The target is a VapC family ribonuclease toxin from a toxin-antitoxin system of an unclassified Microbacterium. Its site spans several helices and their neighboring loops, mixing nonpolar patches with polar and charged side chains. All structures and binding effects here are computed predictions, and none has been measured in a laboratory.

Target sequence: MTQSVLLDVNVLLALSCDAHEHHERAHARFAHIDSWSTTPITELGLLRLMMTPAVMGRTVSASAARAQVKALRSADGWSWVADDVSPAEWGAGGYALRGRRQVTDLQLVNLAARHECVLATFDDGIRHGLRPKERAVVDVWD

Starting binder, a 65-residue minibinder: MEKRLENLVKNAKNPEEIKMIEKLRKLLEKMKKVGKKSAKYYYYYFGFMFLIQLAEEEIEEYQKQ

Backbone model:
Amino acid sequence: MTQSVLLDVNVLLALSCDAHEHHERAHARFAHIDSWSTTPITELGLLRLMMTPAVMGRTVSASAARAQVKALRSADGWSWVADDVSPAEWGAGGYALRGRRQVTDLQLVNLAARHECVLATFDDGIRHGLRPKERAVVDVWD
Amino acid sequence: MEKRLENLVKNAKNPEEIKMIEKLRKLLEKMKKVGKKSAKYYYYYFGFMFLIQLAEEEIEEYQKQ
Repeated sequence: MTQSVLLDVNVLLALSCDAHEHHERAHARFAHIDSWSTTPITELGLLRLMMTPAVMGRTVSASAARAQVKALRSADGWSWVADDVSPAEWGAGGYALRGRRQVTDLQLVNLAARHECVLATFDDGIRHGLRPKERAVVDVWD
Repeated sequence: MEKRLENLVKNAKNPEEIKMIEKLRKLLEKMKKVGKKSAKYYYYYFGFMFLIQLAEEEIEEYQKQ
């Protein structure tokens, strides 16, 4: 069974926005992935970012943002990762939680661990709260 | 995808809309050239799917006026 790559919000945005600083890098890495996933957190995050004019450099309607999420889900190799981990039960990183900005990151890490995925992200900060053995769940794209 | 692009071509009237359609044609041509088995297919596909939705909203909104 091929291990799926759970794409963080910043990767989904980079794939979708041709003006994004990581657009080319995201696609270069995506090109080598056979199985990849989204989850409610990453899809909602993409939706919010695409509807933020400062992020996209233009106004994007809710309909256009939703259509992009649909287009992503229609691509070969996509699978759904259910958001089925409680923060009360985090196995990775919860003991080192320090700020509210880490909560979404840790939820994604724990979802990736539970669903036997690797979390792909451009944000190297995600690894800072993880023990060395836990960091294997995160693939920081550079 | 081809049918949606054909509908836009029928309704486009200004230079900005025509420019969007030219970009869409190039993306579709590149998708066809590389094929669905190519890793580059989705590079063009995600761009096409976003741009075509934007173009439809602009052109359909214009037609309602």

The binder starts with its third helix lying along the site, presenting A39, Y42, Y43, Y45, F46, M49, F50, Q53, L54 and E57. Each trial makes one or more swaps in the baseline, the best design so far, and is judged against it.

What does Q53V/L54Y do to the starting design? Predicted affinity falls sharply. In the baseline, binder Q53 rests against target A64 and A67, and binder L54 against target R58. The variant cannot be placed reliably. Valine is shorter and less suited to a helix, and tyrosine is bulkier than leucine, so either could be responsible.

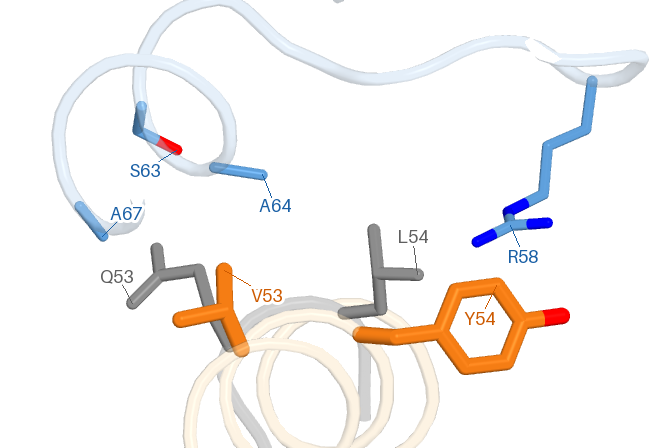
Q53V/L54Y near target R58, A64 and A67, with old side chains gray, new ones orange and target residues blue, as in every close-up. In every panel, a dashed line is a polar contact in that particular model; the description keeps to bonds found in a majority of the models.

How about adding a hydroxyl with F46Y? The swap is computed to be strongly unfavorable. Binder F46 sits mid-helix among target H27, F30, L72 and A75, and with tyrosine no dependable pose emerges. This largely nonpolar pocket probably lacks room or a partner for the hydroxyl.

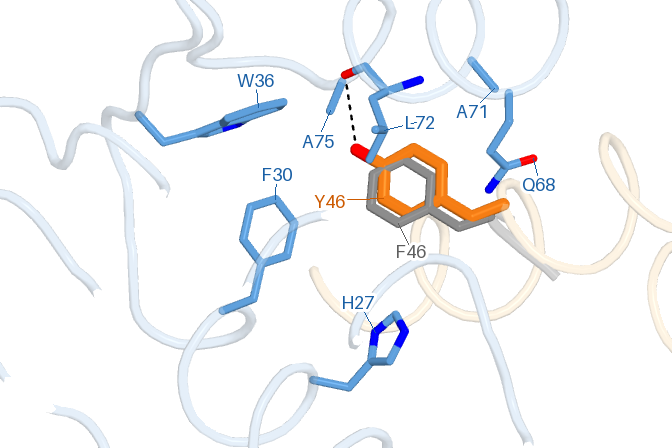
F46Y among target H27, F30, L72 and A75.

What happens with L54F alone? It is predicted to weaken binding greatly. The binder's leucine lies against target R58, whereas the phenylalanine variant has no well-defined position. Both residues are hydrophobic, so shape seems the issue, and tyrosine may have met the same problem.

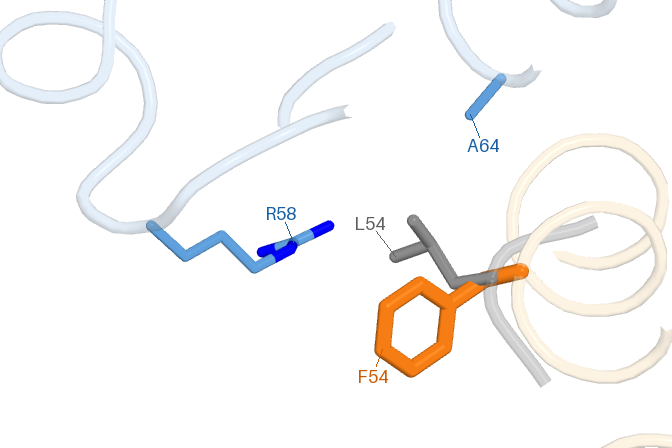
L54F beside target R58 and A64.

Where does Y42D/F46Q take us? Predicted affinity drops steeply. Binder Y42 touches target F30, A75 and D76, hydrogen bonding to the side chain and backbone of D76. The swaps remove its ring and that of F46, leaving no credible pose. Aspartate may also repel D76, while glutamine is polar for the pocket.

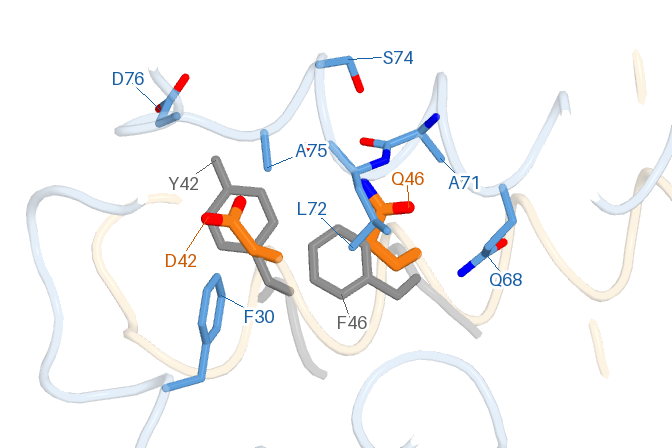
Y42D/F46Q overlaid on the earlier pose, near target F30, L72, A75 and D76.

And Y42H/F46M at the same positions? This pair is computed to be highly unfavorable, with the binder's placement uncertain. Histidine may fall short of target D76, and flexible methionine may fill the pocket by target L72 less well than a ring. Their effects cannot be separated.

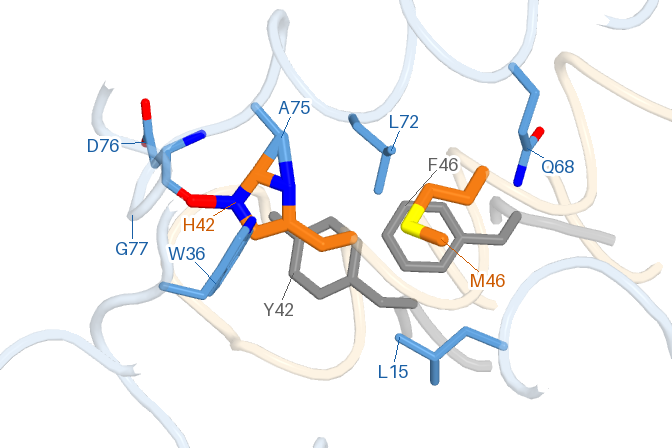
Y42H/F46M near target L15, L72, A75 and D76.

What should we expect from F50K/E57L? Binding is predicted to weaken severely. Binder F50 contacts target M50, M56, V60 and Q68, while binder E57 hydrogen bonds to target S61 and the backbone of A64. No trustworthy complex results. Lysine brings charge to a greasy patch, and leucine cannot make glutamate's bonds, so both are suspects.

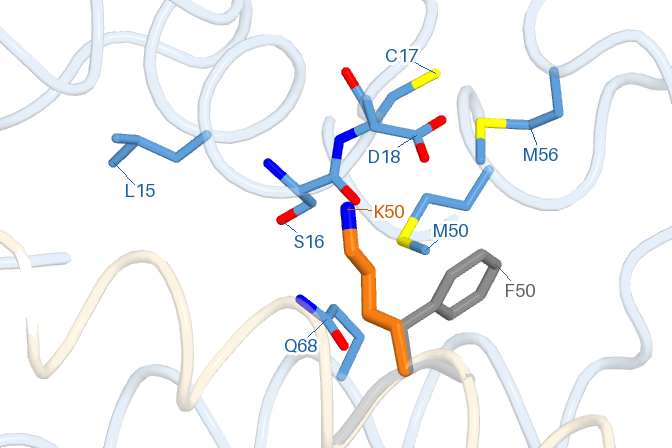
F50K overlaid on the earlier pose, near target M50, M56 and Q68.

How does M49Y fare? Predicted affinity falls a long way. Binder M49 leans on target A71, and the tyrosine variant finds no convincing arrangement. Perhaps this close approach between helices accommodates a pliable methionine more easily than a rigid ring.

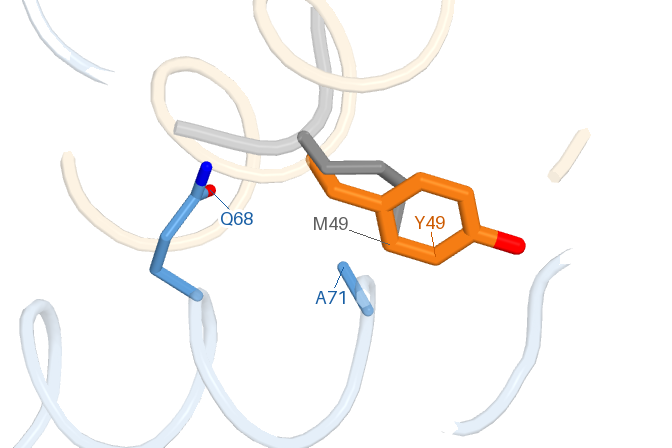
M49Y beside target Q68 and A71.

Suppose we combine F46Y/M49I? The combination is computed to be very unfavorable, and its pose is unresolved. Branched isoleucine replaces the binder's methionine over target A71, but F46Y does large damage alone, so we learn little about isoleucine.

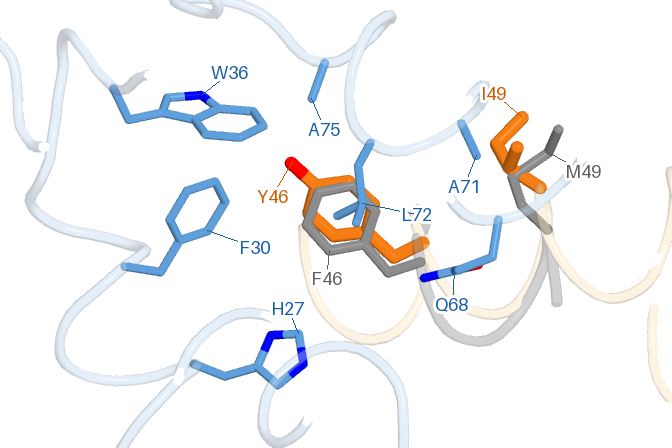
F46Y/M49I near target F30, A71, L72 and A75.

What comes of M49L/L54Q? It is predicted to weaken binding substantially. Leucine changes the shape facing target A71, and glutamine makes the contact with target R58 more polar. With no reliable model of the complex, we cannot say which matters more.

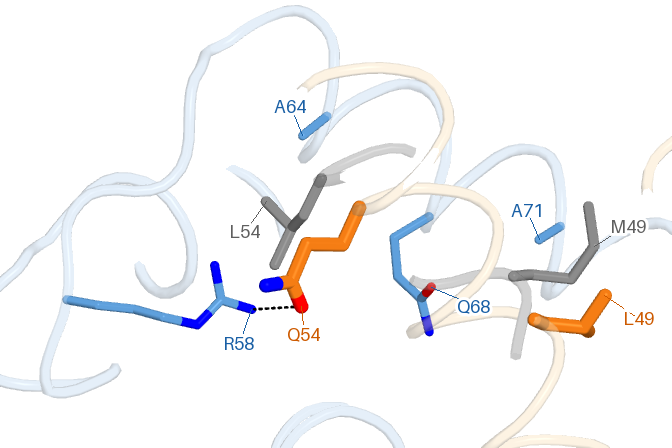
M49L/L54Q near target R58 and A71.

What about E6K/L27K? Predicted affinity rises sharply, and this becomes the baseline. Binder position 6, in the first helix, has no lasting target contact before or after. In the second helix, L27 has none either, but K27 forms a salt bridge with target D18. Elsewhere, binder F46 gains contact with target L15, and binder Y42 loses its bond to the D76 side chain. The salt bridge is the likeliest explanation, though neither swap is tested alone.

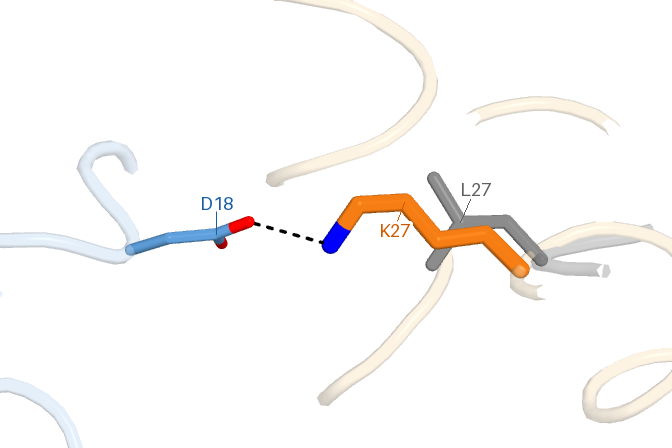
L27K beside target D18.

How does the new baseline respond to Y43W/F50A? The pair is computed to be strongly unfavorable. Binder Y43 lies against target H23, E24 and H27 and hydrogen bonds to E24. Tryptophan is larger and lacks the hydroxyl, while alanine gives up most of the side chain facing target M50. Either might explain why no clear pose remains.

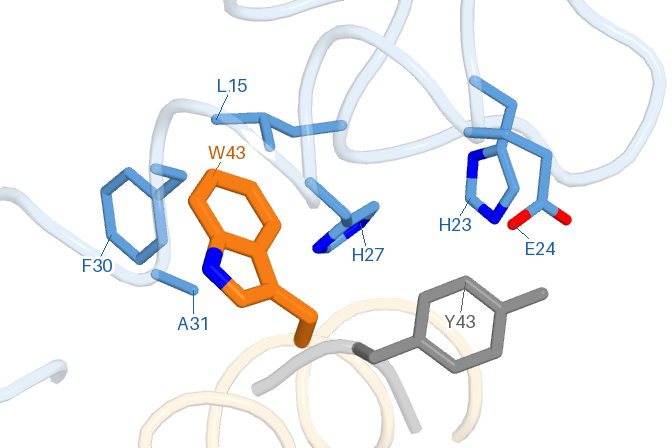
Y43W overlaid on the earlier pose, near target H23, E24 and H27.

What follows from A39W/Y45F? Predicted affinity falls heavily, although the binder still docks. Binder W39 keeps alanine's contact with target A31 and adds H27. Binder F45 stays on target A71 but loses tyrosine's hydrogen bond to S74. Binder Y42 regains its D76 side-chain bond, and F46 picks up target H27. These extra contacts do not explain the result, but the missing hydroxyl or tryptophan's bulk might.

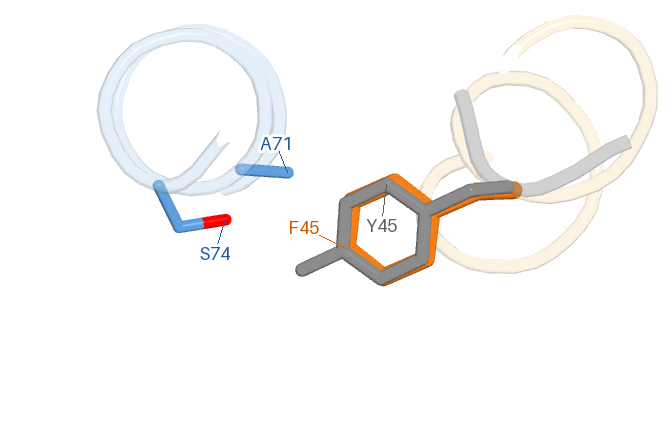
Y45F beside target A71 and S74.

And if we make F46V/M49F? Binding is predicted to weaken greatly, and the model settles on no secure placement. Valine probably underfills the pocket of target L15, F30, L72 and A75. Phenylalanine over target A71 may be as awkward as tyrosine, though this trial cannot apportion the loss.

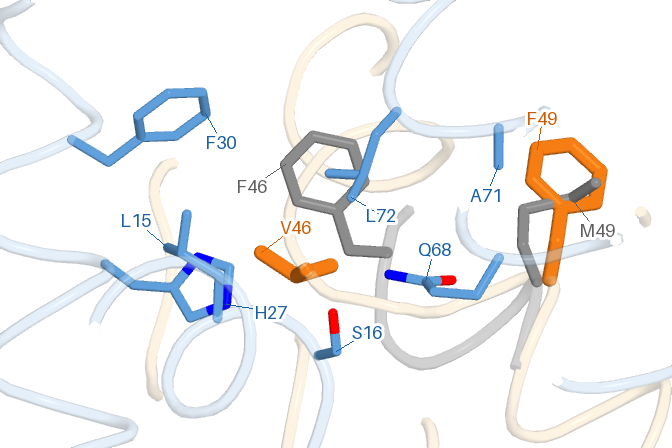
F46V/M49F near target L15, F30, A71 and L72.

What does F50L do? It is computed to be favorable and joins the baseline. Binder F50 touches target M50, M56, V60 and Q68, and by now also bonds to Q68 through its own backbone. Leucine retains only the M50 packing and that bond. The contacts alone do not explain the gain, but a smaller hydrophobic side chain may let the helix seat more comfortably.

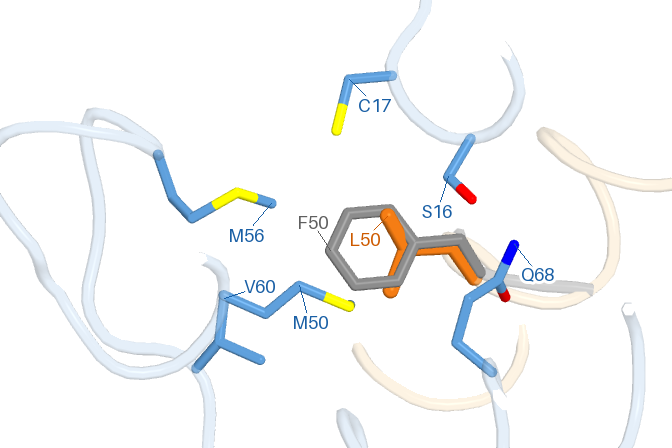
F50L near target M50, M56, V60 and Q68.

How about A39P/G47S? Predicted affinity rises, and both swaps are carried forward. Proline keeps the binder's contact with target A31, near the start of the third helix, where proline is often tolerated. Binder G47 only grazes target S16 and D18, whereas serine rests against D18. Closer packing or a less flexible backbone could help, but neither swap earns the credit alone.

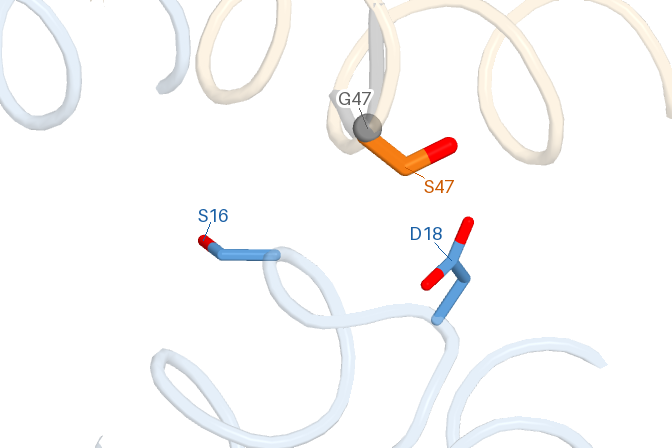
G47S beside target S16 and D18.

What if we remove a hydroxyl with Y43F? The swap is predicted to weaken binding drastically, leaving the pose undetermined. Phenylalanine keeps the ring that lies along target H23 and H27, but cannot hydrogen bond to E24. That bond therefore looks important, and tryptophan's lack of a hydroxyl fits the same reading.

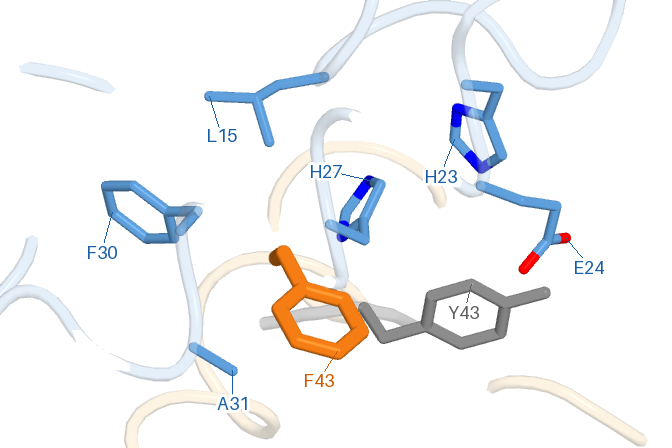
Y43F near target H23, E24 and H27.

What changes with K19R/Y43F? Predicted affinity again falls far below the baseline. Binder K19, in the second helix, makes no persistent target contact, and the variant has no dependable pose. Arginine preserves the charge and evidently does not offset the missing hydroxyl by target E24.

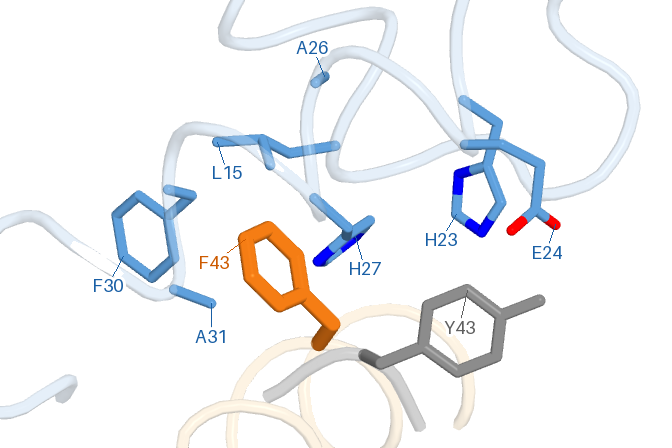
Y43F from K19R/Y43F overlaid on the earlier pose, near target H23, E24 and H27.

And with L8A/Y43F? This too is computed to be highly unfavorable, with no convincing complex. Binder L8 is in the first helix and has no regular contact with the target. Y43F suffices for a large loss, so alanine's own effect remains unknown.

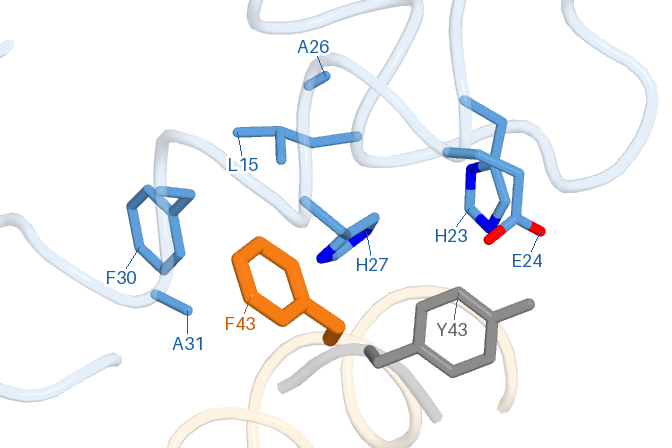
Y43F from L8A/Y43F overlaid on the earlier pose, near target H23, E24 and H27.

What does K27E/Y45N bring? Predicted affinity falls steeply. Binder E27 puts a like charge near target D18 in place of the salt bridge, and binder N45 loses tyrosine's hold on target A71 and S74. The pose shifts, so binder P39 leaves target A31, and Y42 loses target A75 and the D76 backbone. Repulsion and lost packing are both plausible causes.

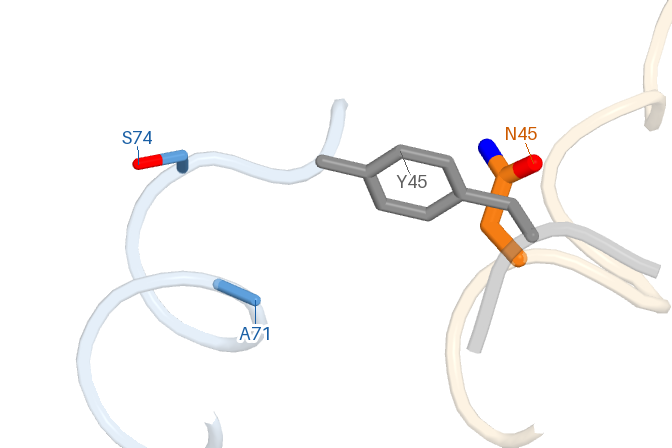
Y45N near target A71 and S74.

The best design overall carries E6K/L27K/A39P/G47S/F50L. Its interface is modelled with confidence, and its predicted affinity is far above that of the start.

Final binder: MEKRLKNLVKNAKNPEEIKMIEKLRKKLEKMKKVGKKSPKYYYYYFSFMLLIQLAEEEIEEYQKQ

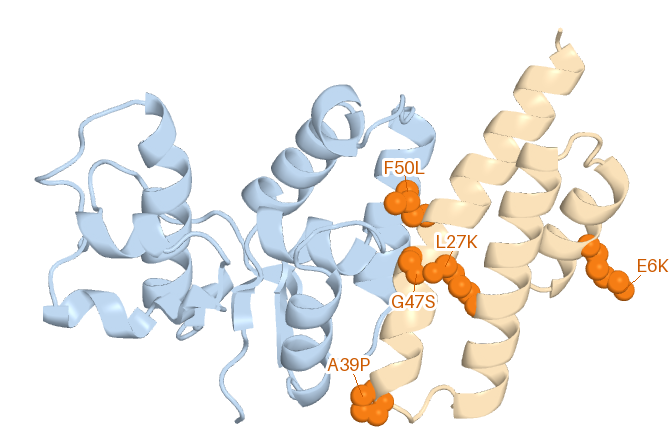
The whole final complex, with the target pale blue, the binder pale orange and side chains that differ from the start as orange spheres.

For this target, the predictions favor a helix anchored by binder F46, in the pocket of target L15, F30, L72 and A75, and by binder Y43, whose hydroxyl reaches target E24. They also favor methionine at binder 49 over target A71, and leucine over phenylalanine at binder 50 and 54, facing target M50 and R58 respectively.

Evidence from paired swaps is less direct. It supports a positive charge at binder 27 and serine at 47, both by target D18, with proline at 39 against target A31. It also supports keeping binder Y42 by target D76, Y45 by target S74, Q53 by target A64 and A67, and E57 by target S61.

The clearest things to avoid in the binder are a hydroxyl on the ring at 46, loss of the hydroxyl at 43, and aromatic bulk at 49 or 54. Negative charge near target D18 or D76 also looks risky. The predictions favor side chains matched to the local shape and polarity, even when a larger one would touch more of the target.